Designing an antibody Fv against a beta/gamma crystallin domain

The target is a beta/gamma crystallin 'Greek key' domain-containing protein from Actinomadura harenae.

Target sequence: MTILATLVTGAAVALSAATPALAARGTLRIGTRTYNNPARGCYNSDIWPLFVTNRTNITVFVYEGANCTGHSLSAVGPGKSATFEFAKSVDVPG

Starting Fv, numbered sequentially along each chain: VH: EVQLQQSGAELVKPGASVKLSCKASGYTLTYTGMHWVKQRPGRGLEWIGRIQPSKGKTKYNEKFKSKATLTVDKPSSTAYMQLSSLTSEDSAVYYCARLGTHGGNHFEYWGQGTTLTVSS VL: QAVVTQESALTTSPGETVTLTCRSSTGAITEDHLVNWVQEKPDHLFTGLIGGTNRRAPGVPARFSGSLIGNKAALTITGAQTEDEAIYFCALLFSNTVVFGGGTKLTVL

Modelled complex:
Amino acid sequence: MTILATLVTGAAVALSAATPALAARGTLRIGTRTYNNPARGCYNSDIWPLFVTNRTNITVFVYEGANCTGHSLSAVGPGKSATFEFAKSVDVPG
Amino acid sequence: EVQLQQSGAELVKPGASVKLSCKASGYTLTYTGMHWVKQRPGRGLEWIGRIQPSKGKTKYNEKFKSKATLTVDKPSSTAYMQLSSLTSEDSAVYYCARLGTHGGNHFEYWGQGTTLTVSS
Amino acid sequence: QAVVTQESALTTSPGETVTLTCRSSTGAITEDHLVNWVQEKPDHLFTGLIGGTNRRAPGVPARFSGSLIGNKAALTITGAQTEDEAIYFCALLFSNTVVFGGGTKLTVL
């Protein structure tokens, strides 16, 4: 049953993966979700507070708005983690 | 080291208002809010609400929406909670607290508490 | 609004393993509730122990662990010590709100 929800997001990701660009190597945790070698793009989360743990080789950017809109609150560098009460998305640049 | 210093004990009459303060020092990150918590003996802890230090945005426990008003003075790094129309049910110890920014989503920083006594 | 329930009191002995539980009136406690555990010692001394269900705060002894067991959240103290005598609160963090439990008084004899 979780497959149906992930298939919607996974189908969108799969269509993007027709030209894949791995933005990062390693593990990125956003809230309760973990991403291995996350692709470039914006990752939304409804988890509050938002805990971001960056075990990748690149810096990610945390945004106040969904879809990486609004103000960039902070950067989370490789090996760093932070807690955000006012964040809704994370940008993995590529 | 982050420290939260709260204002001193208050003794007030029913029907009055009171404004409690919580001054942050030793640095504060703007990514977590200032939370306020009520403690009465035998009643555990009750979350009142939180305020975003940088923008003053608030979220309240519905039980306290008409009782508490949270504000912040950014230059002094001081958060305030005003309690209005005081009754004996408002007699309690009030704490400010913040989540830690590293190492998880725990309430890492606590003020020492302010005792409010509402007595006729 | 959810009511979060904890044991009112538990008694243990030094060296024993004790588990405190936290239950929500609205259903199972899940990873999305980002369970918090807070310790209160005499004279209103509060210490955050656990956040995000199972992540220990810096400096918190390894004998403290957090987990989800069935529909409840749990705080386990493996090898309790006399200084662990305190009141322990759980809290659910979700939807921009915090709901505390009533607290468990732990006595270590």

All structures and binding effects described here are computed predictions, not measurements.

The first candidate changes light Arg55 to Asn in CDR-L2, and predicted binding is essentially unchanged. In the template, the best design so far, this arginine rests against target Phe51 but brings its positive charge close to target Arg29. The shorter, neutral asparagine makes no lasting contact. Relief from repulsion may offset the lost packing, and the template keeps arginine.

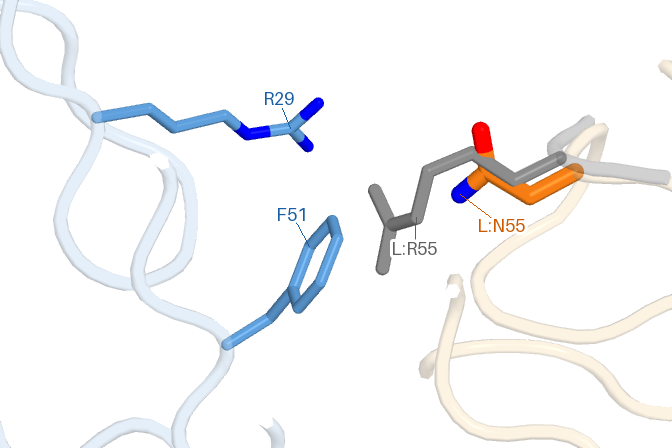
Light Arg55 to Asn near target Arg29 and Phe51, with the old side chain gray, the new one orange and target residues blue. Only one of the repeated predictions is pictured each time, with dashes for its possible hydrogen bonds; the description keeps to bonds found in a majority of the models.

Replacing heavy His35 with Asn in CDR-H1 is predicted to diminish binding sharply. Histidine packs against target Trp48 and Glu85 and forms a hydrogen bond with the glutamate. Asparagine only grazes Glu85, and heavy Arg50 also loses its contact with target Phe86. The ring seems to supply a combination of reach and bulk that a small amide cannot, so histidine stays.

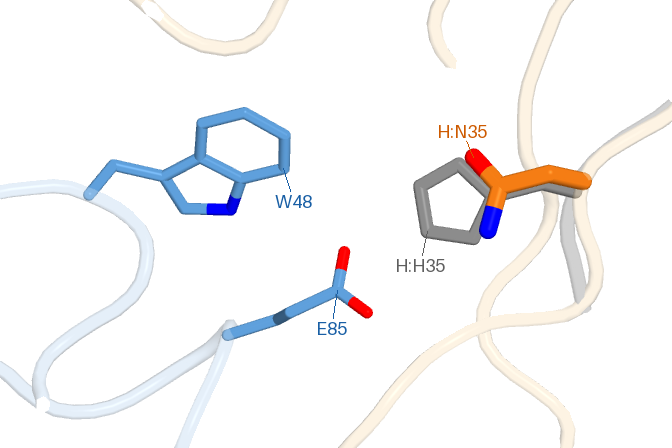
Heavy His35 to Asn, with target Trp48 and Glu85.

With light Arg55 changed to Lys, predicted affinity decreases. Lysine hardly reaches target Phe51, and light Leu34 loses its packing against target Ile47. A plausible reading is that lysine retains an unfavorable charge near target Arg29 while giving up the packing that compensates for it. The replacement is dropped.

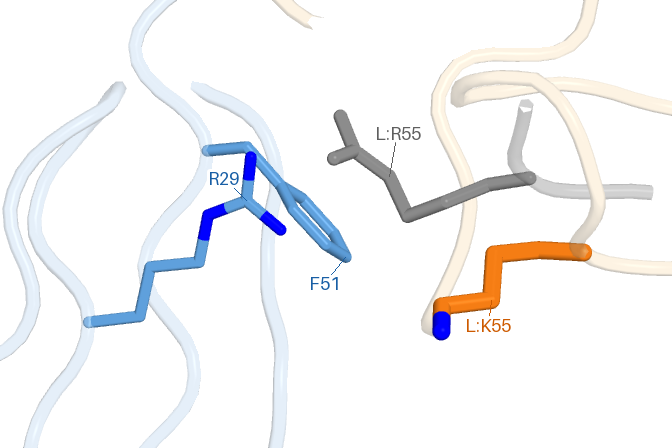
Light Arg55 to Lys, with target Arg29 and Phe51.

Heavy Gly33 to Pro, in CDR-H1, is expected to give a much weaker binder. The glycine backbone forms a hydrogen bond with target Glu85. Proline adds a rigid ring and has no backbone NH to donate, either of which could disturb this close approach. The candidate cannot be placed reliably on the target, so its contacts are unknown, and glycine remains.

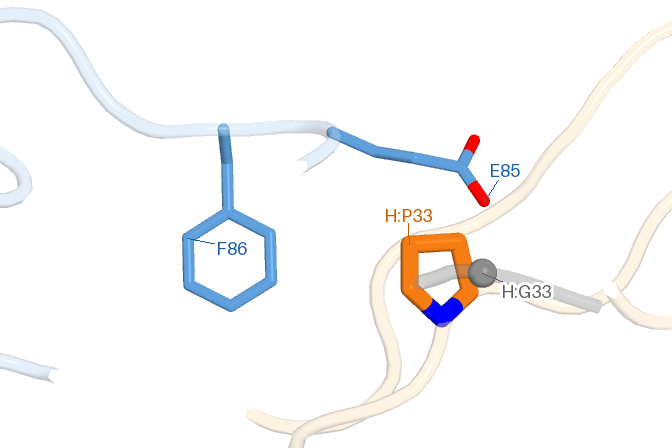
Heavy Gly33 to Pro, with target Glu85 and Phe86.

Predicted affinity increases when heavy Gln52 in CDR-H2 is changed to Arg. Glutamine lies against target Phe86. Arginine preserves that contact and adds a salt bridge to target Glu64, which already pairs with heavy Lys55 in the starting design. Its long side chain suits a site where an aromatic ring and an acidic group are both within reach. This candidate becomes the template.

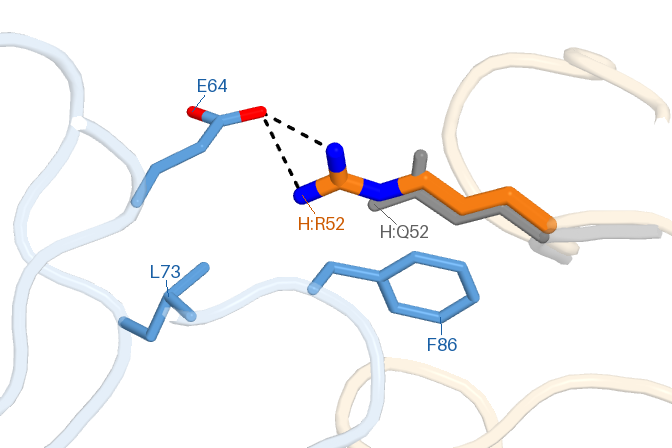
Heavy Gln52 to Arg, with target Glu64, Leu73 and Phe86.

On this template, heavy Gly33 to Asn is predicted to impair binding severely. Asparagine keeps the backbone hydrogen bond to target Glu85, adds one from its side chain and packs against the glutamate. Elsewhere, heavy Arg50 gains contact with target Trp48, and light Glu31 pairs with target Arg29. However, heavy Tyr31 loses its packing against target Ser74 and Phe84 and its backbone hydrogen bond to Glu85. Together with the proline result, this suggests that a side chain at position 33 unseats CDR-H1, even when it makes attractive contacts of its own. Glycine is retained.

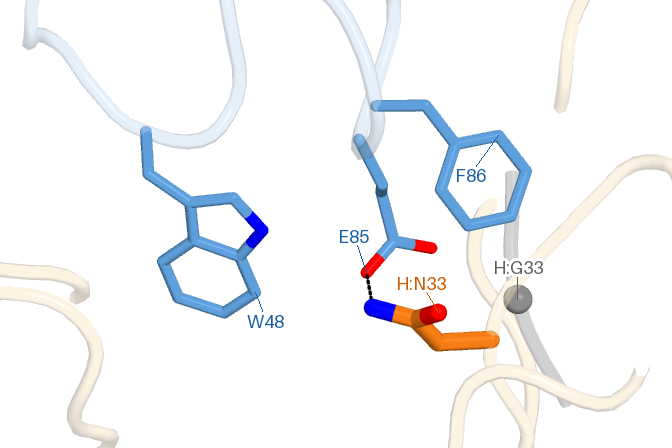
Heavy Gly33 to Asn, with target Trp48, Glu85 and Phe86.

Changing light Phe94 to His in CDR-L3 leaves predicted binding about the same. Both rings only brush target Trp48, so a more polar ring probably has little to gain or lose here. The template is unchanged.

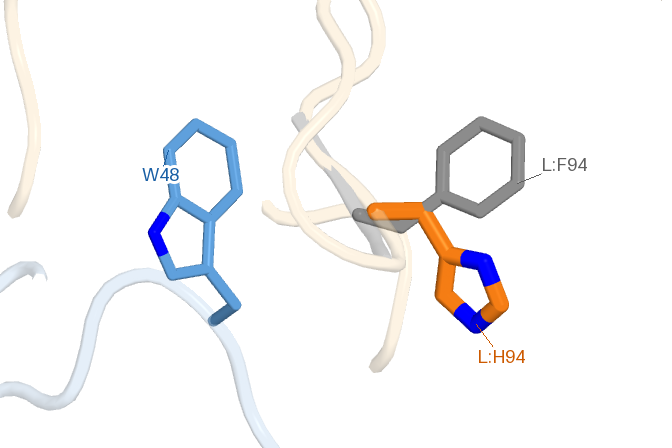
Light Phe94 to His, with target Trp48.

Heavy Thr101 to Gly, in CDR-H3, has no clear effect on predicted affinity. With either residue, the backbone forms a hydrogen bond with the backbone of target Thr83, which lies in a strand. Such a bond does not directly involve the side chain, which may explain why removing it is tolerated. Threonine stays.

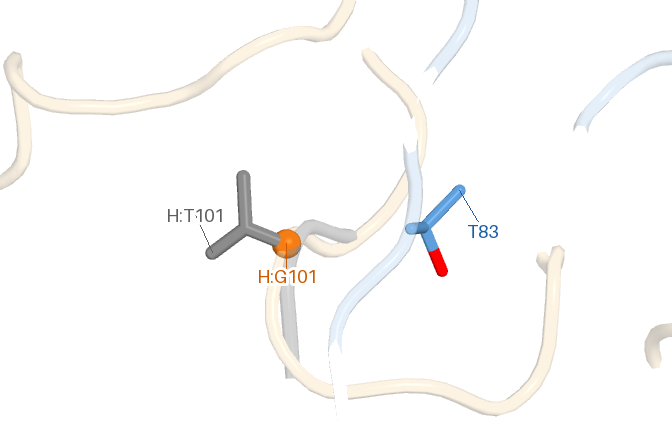
Heavy Thr101 to Gly, with target Thr83.

Predicted binding also holds steady when heavy Gly104 in CDR-H3 is replaced by Ala. The glycine backbone forms a hydrogen bond with target Thr83, whereas alanine has no persistent contact with the target. The contacts do not explain why this loss costs so little. The replacement is not kept.

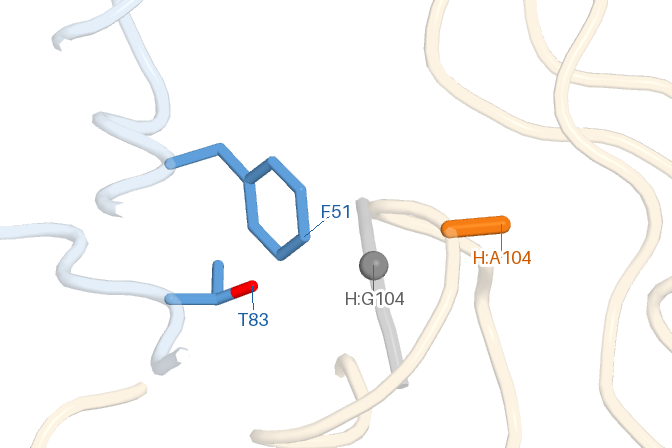
Heavy Gly104 to Ala, with target Phe51 and Thr83.

Light Arg55 to Gln is expected to bind about as well as the template. Glutamine still packs against target Phe51 and removes the positive charge near target Arg29, yet no advantage emerges. Since asparagine is tolerated too, neither the charge nor the Phe51 contact alone appears decisive. Only lysine, charged and poorly packed, is predicted to do worse. Arginine remains.

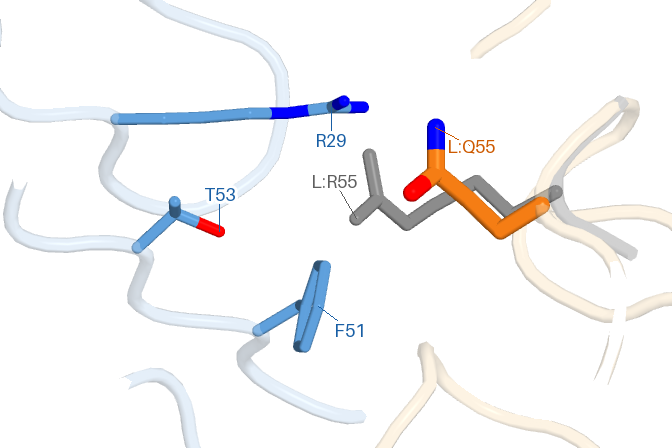
Light Arg55 to Gln, with target Arg29, Phe51 and Thr53.

For heavy Tyr31 to Arg in CDR-H1, predicted affinity is effectively unchanged. Tyrosine packs against target Ser74 and Phe84 and forms a hydrogen bond with the serine. Arginine trades the Ser74 contacts for packing against target Ala82, while preserving the Phe84 contact and the backbone hydrogen bond to target Glu85. These shared features may matter more than the identity of the side chain. The template keeps tyrosine.

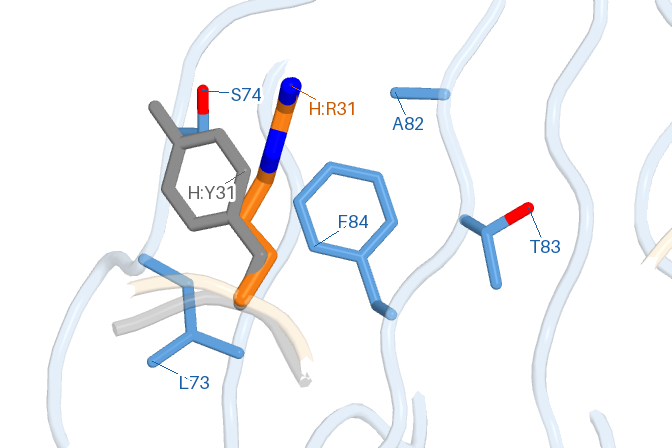
Heavy Tyr31 to Arg, with target Leu73, Ser74, Ala82, Thr83 and Phe84.

Heavy Asn105 to Pro, in CDR-H3, is predicted to boost binding. In the current template, asparagine rests against target Pro49, while the new proline packs against target Phe51 instead. Its nonpolar ring is a good partner for an aromatic surface, and its restricted backbone may also steady this glycine-rich loop. The candidate becomes the template, carrying heavy Arg52 with it.

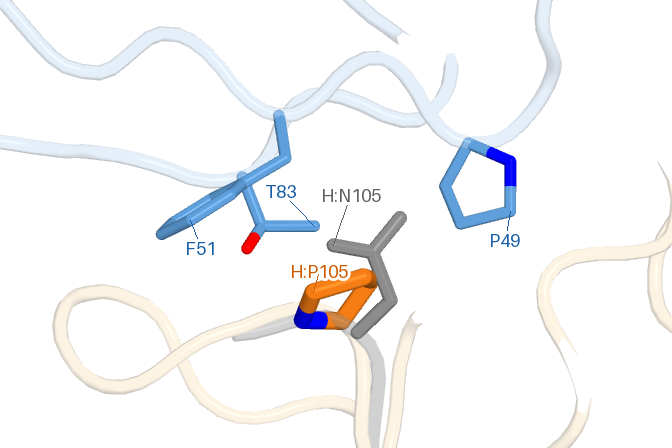
Heavy Asn105 to Pro, with target Pro49, Phe51 and Thr83.

Replacing heavy His102 with Thr in CDR-H3 makes little difference to predicted binding. Histidine forms a hydrogen bond with the backbone of target Ser81, whereas the shorter threonine only skims target Phe51, Ser81 and Ala82. Neighboring heavy Thr101 gains a further backbone hydrogen bond to target Thr83, which may make up for the loss. Histidine is retained.

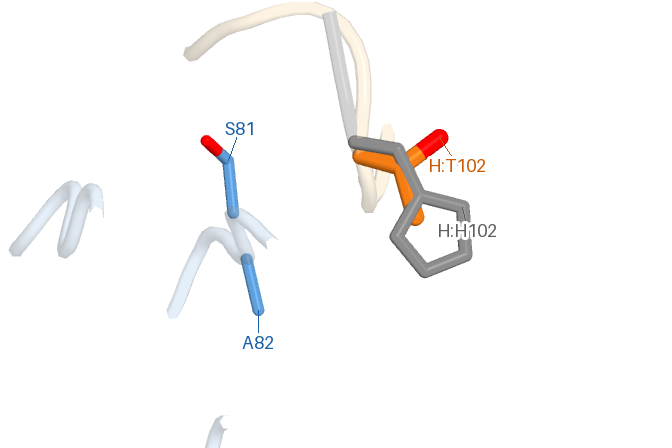
Heavy His102 to Thr, with target Ser81 and Ala82.

With light Asn96 changed to Gly in CDR-L3, predicted affinity stays level. Asparagine both packs against target Trp48 and forms a hydrogen bond with it. Glycine scarcely meets the tryptophan, and heavy Arg50 loses contact with target Phe86. These losses do not account for the neutral result, a reminder that a visible contact need not contribute much. Asparagine stays.

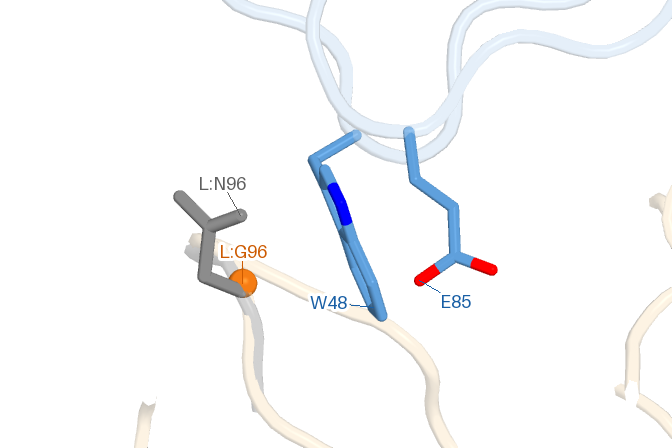
Light Asn96 to Gly, with target Trp48 and Glu85.

Heavy Thr101 to Val is expected to be neither a stronger nor a weaker binder. Valine preserves the bond between the two backbones at target Thr83 and gains another hydrogen bond from its backbone to that residue. With threonine, glycine and valine all comparable, this position appears to act mainly through its backbone. The template is unchanged.

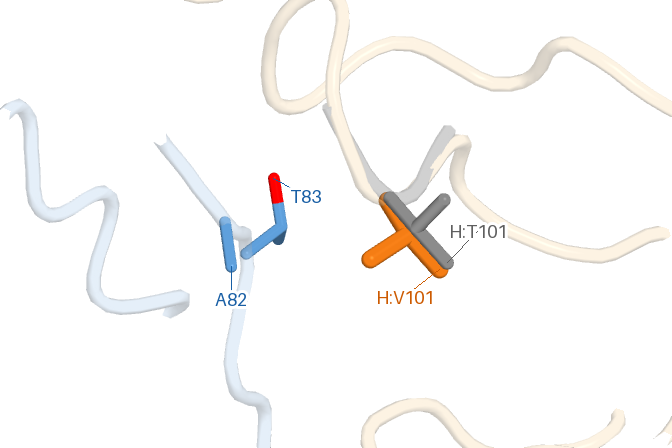
Heavy Thr101 to Val, with target Ala82 and Thr83.

The best design combines heavy Gln52 to Arg with heavy Asn105 to Pro. Its interface is modeled with confidence, and its predicted binding is greatly improved over the start.

Final Fv: VH: EVQLQQSGAELVKPGASVKLSCKASGYTLTYTGMHWVKQRPGRGLEWIGRIRPSKGKTKYNEKFKSKATLTVDKPSSTAYMQLSSLTSEDSAVYYCARLGTHGGPHFEYWGQGTTLTVSS VL: QAVVTQESALTTSPGETVTLTCRSSTGAITEDHLVNWVQEKPDHLFTGLIGGTNRRAPGVPARFSGSLIGNKAALTITGAQTEDEAIYFCALLFSNTVVFGGGTKLTVL

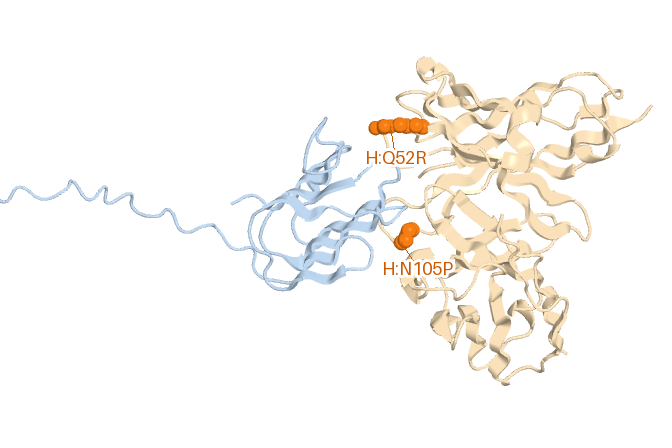
The final complex, with the target pale blue, the binder pale orange and the side chains that differ from the start shown as orange spheres.

The predictions favor a binder that fits closely around target Glu85 and Trp48. Heavy Gly33, free of any side chain, and heavy His35, with its hydrogen-bonding ring, are the most sensitive positions tested. Heavy Arg50 adds a salt bridge to Glu85, while light Leu34, Leu93 and Val98 supply nonpolar packing across target Ile47 to Pro49, although these binder residues were not varied. The predicted gains come from a long, positive side chain at heavy 52, reaching target Glu64 while covering Phe86, and a compact nonpolar ring at heavy 105 against target Phe51.

There is more freedom at heavy 31, 101, 102 and 104 and light 94 and 96, where the replacements tried change predicted binding little. Light 55 accepts arginine or a neutral amide. The predictions argue against lysine there, against shrinking heavy His35 to asparagine, and against filling heavy position 33 with proline or asparagine.